# Refining a minibinder against 2-methylisocitrate lyase

The target is bacterial 2-methylisocitrate lyase: MKDSDETILAPGAPNALTARIAQDAGFSTVYASGAGIANWALGVPDLGLASMSDVVGEVARICAAVDIPVIADADTGYGNALNVFRCVREFERAGVAAIQLEDQVHPKRCGHFDGKSVIDASEMVAKIKAATDARQDPDLVLIARTDARAVYDLETAIERAQLYREAGADVIFLEAPRTVDELAEVAKAVDGPLVANIVEGGKTPAVSRAELTKMGYALVLYANLGPRAAMMAMKKAFAHLKTHGDSEEILNDIVTMPERNRLTGMDFWKGLEASYAG

The starting binder has 66 residues: MRRRRLPYDSSFTRAEATLWLRSALMAALANQFEENGRPEEAVRAAQRTYRALAAELRRRRERRRR

Predicted structure:
């Protein structure tokens, strides 16, 4: 019970295989990020280029592959409050335990402007109400993300976070705090549960799980760690193959065939096949 | 307490996974309230966690009956 209040680590999984690896490593939940799915399913950046169908399809495959809860990033909800209502129904059908909605303008804008755009707070409140109305399981977790810190300031983002909590959001995700002190300020001002997000090499402050636990954060996302580690491993393996014309000296850098078979459930499928042989 | 599971042979339903996640988040909320000096709110968050866990344990027992 004492460990039940530690900040939950949620690694990112852009596909079913990554989700199974996270479950095998002992994580209690996985995060299906919009960026991860855009990168891995479509090969594109996170600019609102993936349709709801693209994202839901991959999320369904992830949910089917694991028995731990899946937290799914549904971006802006793909339109207005009516689109959000439909979006929540579709993601719930896919098997998610939690769905995240954000107050950015759809479609998302690249950060080469001085700031992102966010919708009016009243429009986000309408989306949150539509989301709560749409879920059929009342325990389905609704995460409201605000991007207002980057667009305005911390005080405005805190006010939005409080408003979204009052509107029915179960969990608050205030994106892009600049410092550890801002993380602490949010935790004092906004009733959680709260989400923190770590982006390696990005603008997020350096903060440990232990520090986040002391502040009272419920969940910390490492959406990029696994996928970017895999990208690096693939880049190295492919460079070696291109340079040397074989794989002989890198065999210890790749998963063995027995381990791949274990991770993908070979014994289960072989056993099931045998049970129909007759 | 050992669970022997294959990827397609889970002992949890989606509703159970959802309830587990919600309960874990409420436990963390209780900690947040404690750290902020709000003990009555921490107690209420802990009570919601307890009710969710008790309901889940009862559902697991009901599914295991013959």
């Amino acid at each position: 019970m004492k460990d039940s209040d530690e900040t939950i680590l949620a690694p990112g999984a852009p596909n079913a295989l990554t989700a199974r690896i996270a479950q095998d490593a002992g994580f209690s939940t996985v995060y299906a990020s919009g960026a991860g799915i855009a990168n891995w399913a479509l090969g594109v950046p996170d600019l609102g280029l993936a349709s709801m169908s693209d994202v839901v399809g991959e999320v369904a495959r992830i949910c089917a592959a694991v028995d731990i809860p899946v937290i799914a990033d549904a971006d802006t909800g793909y339109g207005n409050a009516l689109n959000v209502f439909r979006c929540v129904r579709e993601f719930e059908r896919a098997g998610v335990a939690a769905i995240q909605l954000e107050d950015q303008v759809h479609p998302k804008r690249c950060g080469h402007f001085d700031g992102k755009s966010v919708i009016d707070a009243s429009e986000m409140v309408a989306k949150i109400k539509a989301a709560t109305d749409a879920r059929q399981d009342p325990d389905l977790v609704l995460i409201a993300r605000t991007d207002a810190r980057a667009v305005y300031d911390l005080e405005t983002a805190i006010e939005r976070a409080q408003l979204y909590r009052e509107a029915g959001a179960d969990v608050i995700f205030l994106e892009a705090p600049r410092t550890v002190d801002e993380l602490a300020e949010v935790a004092k001002a906004v009733d959680g549960p709260l989400v923190a997000n770590i982006v390696e090499g990005g603008k997020t402050p350096a903060v440990s799980r232990a520090e986040l636990t002391k502040m009272g954060y419920a969940l910390v996302l490492y959406a990029n760690l696994g996928p970017r580690a895999a990208m690096m491993a693939m880049k190295k393996a492919f460079a070696h193959l291109k340079t040397h014309g074989d794989s002989e000296e890198i065999l210890n850098d790749i998963v063995t065939m027995p381990e791949r078979n274990r991770l993908t459930g070979m014994d289960f499928w072989k056993g099931l096949e045998a049970s129909y042989a007759g | 307490m050992r669970r022997r599971r294959l990827p397609y042979d889970s002992s949890f339903t989606r509703a159970e996974a959802t309830l587990w996640l919600r309960s874990a988040l409420m436990a963390a909320l209780a900690n947040q309230f404690e750290e902020n000096g709000r003990p009555e709110e921490a107690v209420r968050a802990a009570q919601r966690t307890y009710r969710a866990l008790a309901a889940e344990l009862r559902r697991r027992r009901e599914r295991r009956r013959r």

The binder's first helix lies across a largely nonpolar patch of the target that includes Pro69, Ile71, Ala97, Val141, Pro193 and Ala218. Around it sit the target's acidic Asp67, Asp139, Asp170 and Asp191, and an exposed stretch of backbone from Ala187 to Gly192. The binder also reaches the target through its N-terminal loop.

All structures and outcomes here are computed rather than measured, with each change judged by how a structure prediction model scores the interface. Every mutant is compared with the parent sequence, meaning the best design so far.

## Along the first helix

Ala24His is predicted to bind more tightly and becomes the parent sequence. Like the alanine, this mid-helix histidine only grazes the target's Ser4 and Ile8, so its own contacts do not explain the gain. Elsewhere, the binder's Arg5 now meets the target's Ser4 and its Tyr8 engages the target's Asp67, while its Arg22 loses a salt bridge to Asp139.

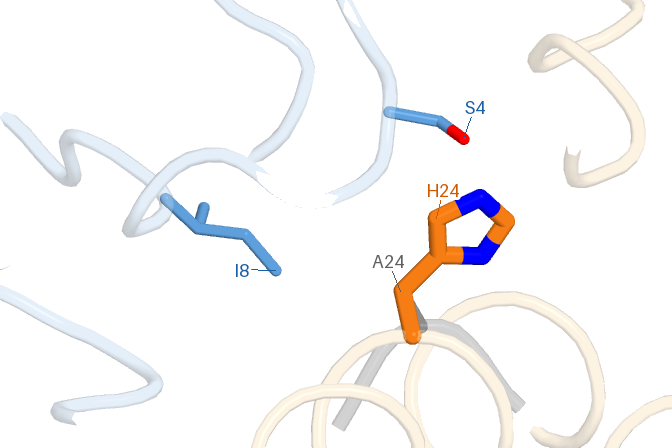
Ala24His beside the target's Ser4 and Ile8, with the old side chain gray, the new one orange and target residues blue. Each close-up shows one of several predicted models, with close polar atoms joined by dashes; only those that persist from model to model count as bonds in the text.

Ala17Ser leaves the score about level, and the parent sequence stays. Alanine sits just within reach of the target's Pro69, and serine rests against it. A small hydroxyl appears tolerable here but has little to offer a nonpolar ring.

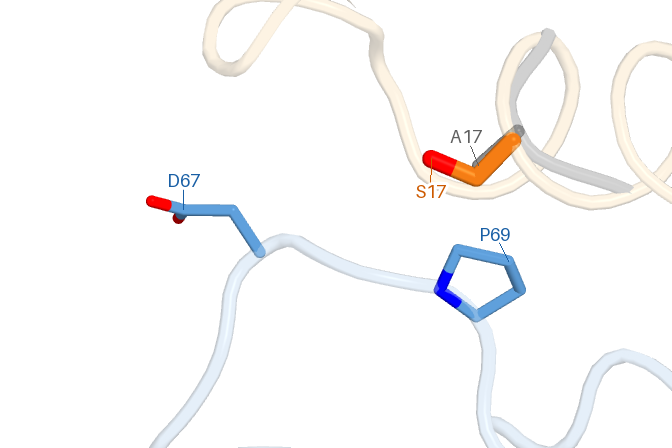
Ala17Ser with the target's Asp67 and Pro69.

Gln32Arg is inferior by the score. Near the end of the helix, glutamine hydrogen-bonds to the target's backbone at Ala187, Val190 and Gly192. Arginine keeps all three partners and adds Gly216, but the binder's neighbouring Asn31, Glu35 and Asn36 each lose a contact. The longer, charged side chain may fit at its neighbours' expense.

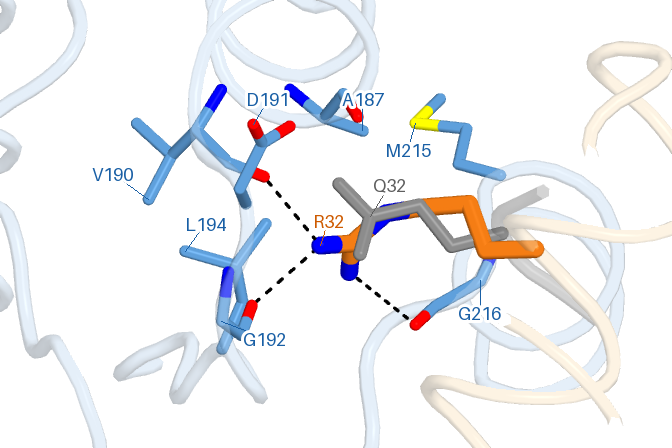
Gln32Arg with the target's Ala187, Val190, Gly192 and Gly216.

Met26Phe is predicted to bind much more weakly. Methionine lies against the target's Asp170 and Pro193, whereas phenylalanine keeps only Pro193. The binder shifts, and its Arg22 and Asn31 each lose a hydrogen bond to the target's backbone. In this parent sequence, the rigid ring seems hard to accommodate.

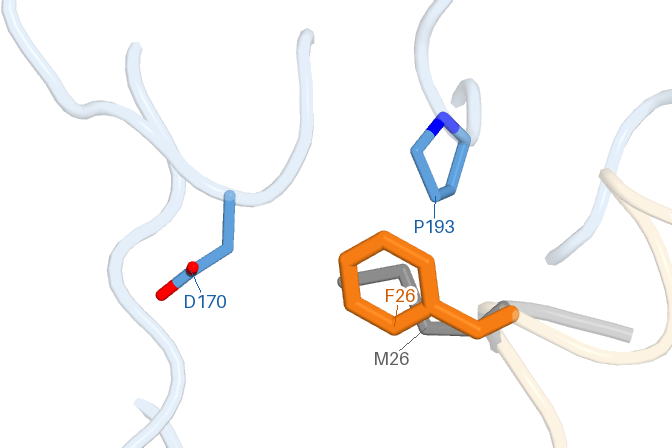
Met26Phe with the target's Asp170 and Pro193.

With Arg14Met the score hardly changes, and the replacement is not kept. Arginine, early in the helix, rests on the target's Gly95. Methionine instead meets Met215 and Gly216 across the site, as the binder moves and its Leu25 leaves the target's Pro193. A similar score from a different pose says little about what this position prefers.

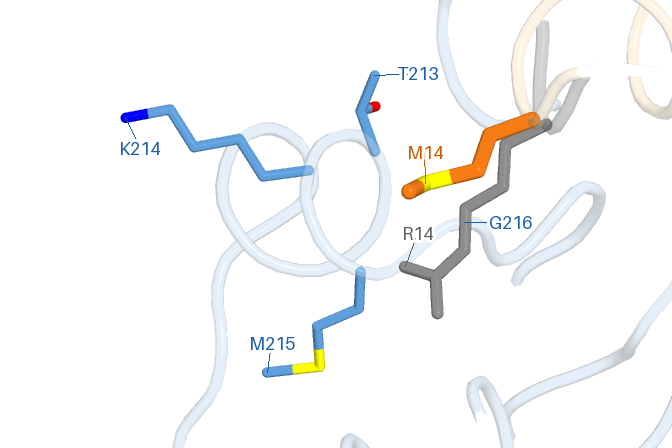
Arg14Met with the target's Met215 and Gly216, the old binder laid onto the new pose.

## The N-terminal loop and the helix face

Tyr8Leu is predicted to bind more weakly. This loop tyrosine hydrogen-bonds to the backbone of the target's Asp67 and lies over Asp67, Ile68 and Pro69. Leucine makes no lasting contact, probably because it lacks the ring's reach, flat surface and hydroxyl.

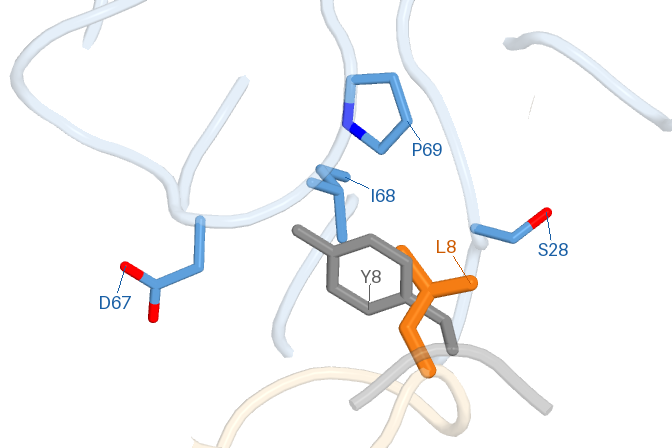
Tyr8Leu with the target's Asp67, Ile68 and Pro69.

Gln32Val is far inferior by the score, and the model cannot place the binder with confidence. Valine is short and has no side-chain group to replace glutamine's hydrogen bonds to the target's Ala187, Val190 and Gly192. Together with the arginine mutant, this suggests that both polarity and fit matter here.

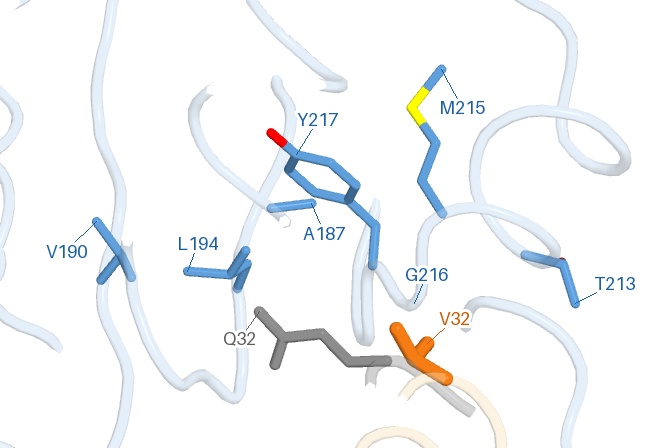
Gln32Val laid onto the parent's pose, with the target's Ala187, Val190 and Leu194.

For Arg14Tyr + Leu21Met, predicted binding is much weaker, and no reliable pose emerges. In the parent sequence, Arg14 touches the target's Gly95, and Leu21 nests among its Pro69, Ile71 and Ala97. Flexible methionine may fill that hollow less well, or tyrosine may crowd its surroundings; the pair cannot tell us which.

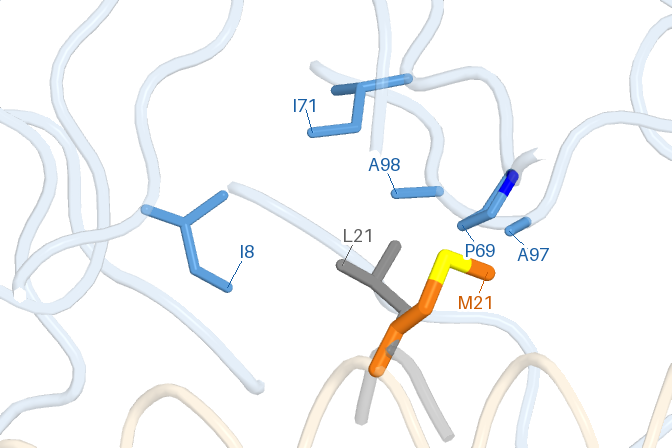
Leu21Met laid onto the parent's pose, with the target's Pro69, Ile71 and Ala97.

Leu19Tyr scores far below the parent sequence and leaves the binder's placement uncertain. Leucine's only target partner is Asp139, which hardly explains so large a loss. The bulkier ring might disturb that edge of the site or the binder's own fold.

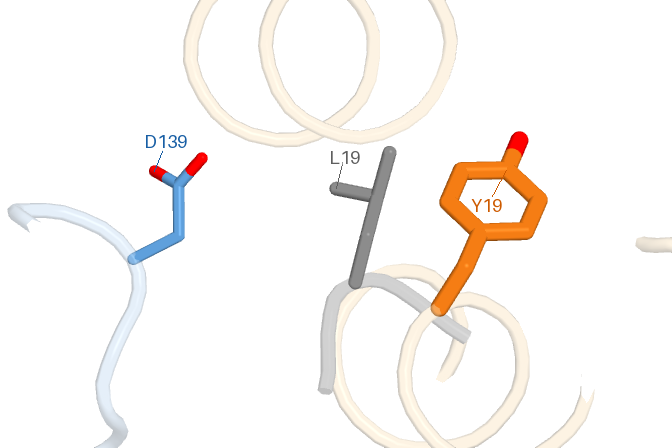
Leu19Tyr with the target's Asp139.

Ala17Val + Leu25Arg is predicted to bind far more weakly, again without a dependable pose. Ala17 only skims the target's Pro69, while Leu25 sits amid its Ile8, Val141, Pro193 and Ala218. Burying a charge among those nonpolar residues is a plausible cause, although valine, which suits helices less well than alanine, may contribute.

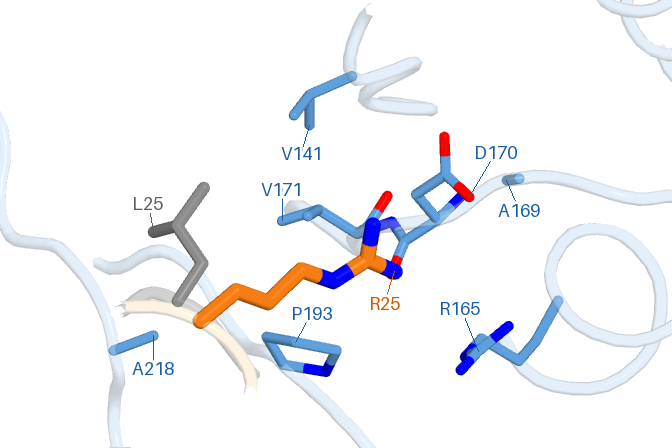
Leu25Arg laid onto the parent's pose, with the target's Val141, Pro193 and Ala218.

## Around the target's N-terminus and Pro193

Arg2His makes no real difference to the score, so arginine stays. The replacement trades a salt bridge with the target's Asp5 for a glancing contact. An ion pair between two chain ends is probably mobile and exposed to water, and so worth little.

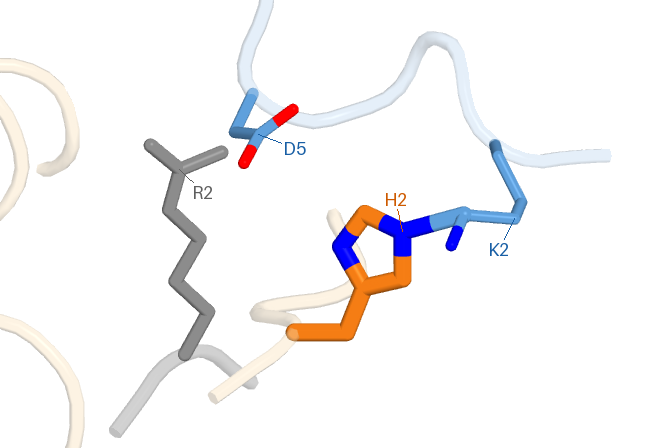
Arg2His with the target's Lys2 and Asp5.

Leu29Gln is superior by the score and joins His24 in the parent sequence. This helix leucine rests on the target's Gly192 and Pro193. Glutamine preserves both contacts and adds a hydrogen bond to the Gly192 backbone. Its amide likely suits a spot where nonpolar surface meets exposed backbone, even though the binder's Asn31 and Asn36 each give up a hydrogen bond.

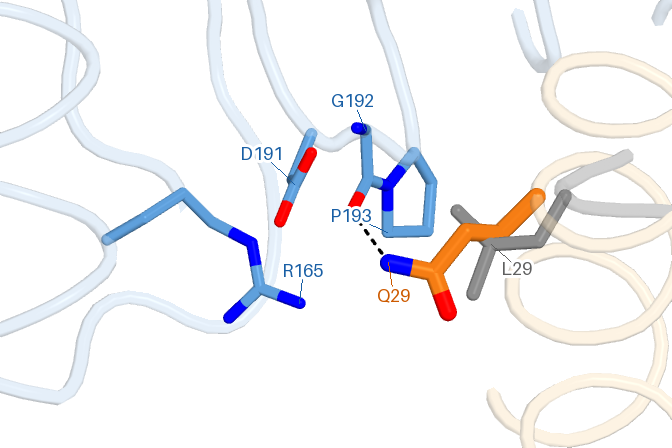
Leu29Gln with the target's Gly192 and Pro193.

Ala17Leu + Glu35Leu scores about the same as the parent sequence and is set aside. Both original residues make only faint contact. Leu17 now covers the target's Asp67, Ile68 and Pro69, and Leu35 leans on its Lys214. The binder's loop meanwhile exchanges contacts, with Arg5 and Tyr8 losing backbone hydrogen bonds, which may offset the extra packing.

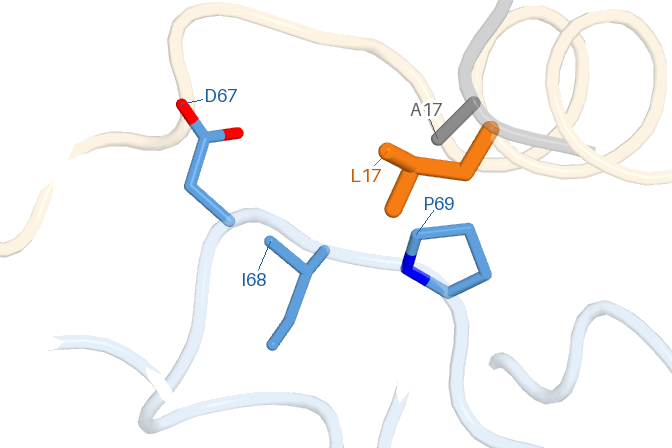
Ala17Leu with the target's Asp67, Ile68 and Pro69.

His24Val + Met26Phe is predicted to bind more tightly, and both replacements are carried forward. Histidine had come to rest on the target's Ser4, whereas valine packs against the nonpolar Ile8. Phenylalanine keeps methionine's contact with the target's Pro193 and also reaches Asp170.

The same phenylalanine scored much worse alongside His24 and Leu29. Val24, Gln29 or both may let the helix settle in a way that accepts the ring. Valine is never tested alone, so neither member of the pair can take the credit.

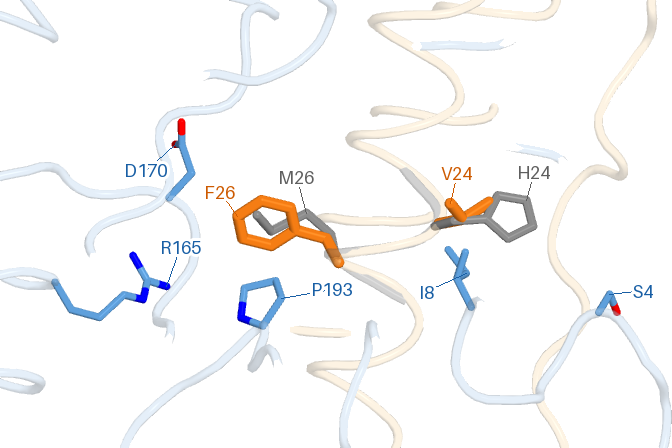
His24Val + Met26Phe with the target's Ser4, Ile8, Asp170 and Pro193.

Ala28Ile is much inferior by the score. Alanine fits against the target's Ala218, and isoleucine adds a contact with Ile8. However, the binder's Gln29 and Gln32 both lose their hydrogen bonds to the target's Gly192, and its Phe26 leaves Asp170. The larger, branched side chain probably props the helix away from those partners.

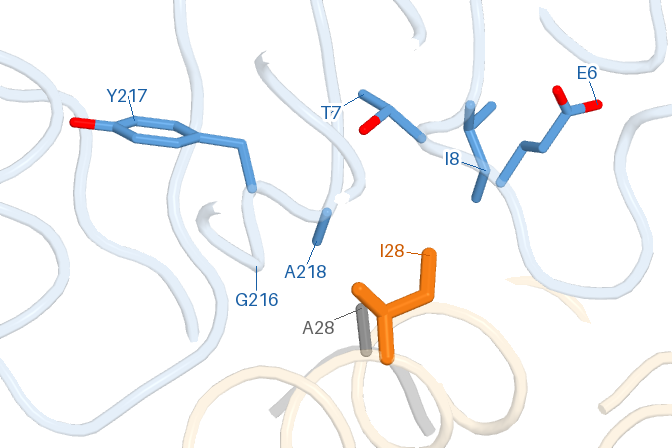
Ala28Ile with the target's Ile8 and Ala218.

## The whole interface

The best design differs from the start by Ala24Val + Met26Phe + Leu29Gln. It is predicted to bind far more tightly than the starting binder, with a confidently modelled interface.

Its sequence is: MRRRRLPYDSSFTRAEATLWLRSVLFAAQANQFEENGRPEEAVRAAQRTYRALAAELRRRRERRRR

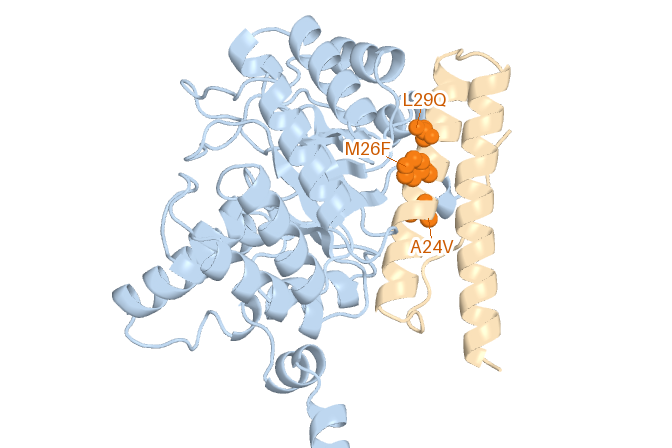
The final complex, with the target pale blue, the binder pale orange and side chains that differ from the start as orange spheres.

The predictions favor a helix with a nonpolar centre. The binder's Leu21 covers the target's Pro69, Ile71 and Ala97, and its Leu25 covers Val141 and Pro193, though both leucines are replaced only in double mutants. Val24 and Phe26 are favored together in the presence of Gln29, while position 28 appears to need a small side chain against the target's Ala218.

At the edges, the predictions favor glutamines at binder positions 29 and 32 to hydrogen-bond with the target's backbone around Gly192, and tyrosine at position 8 against its Asp67 to Pro69 segment. The binder's Arg22 and Arg38 pair with the target's Asp170 and Asp191, but their importance is untested. Binder positions 2, 17 and 35 appear more tolerant.

The predictions argue against extra bulk at binder positions 19 and 28, valine or arginine at 32, leucine at 8 and, tentatively, a charge at 25. An added contact is of doubtful value when it costs the surrounding backbone hydrogen bonds.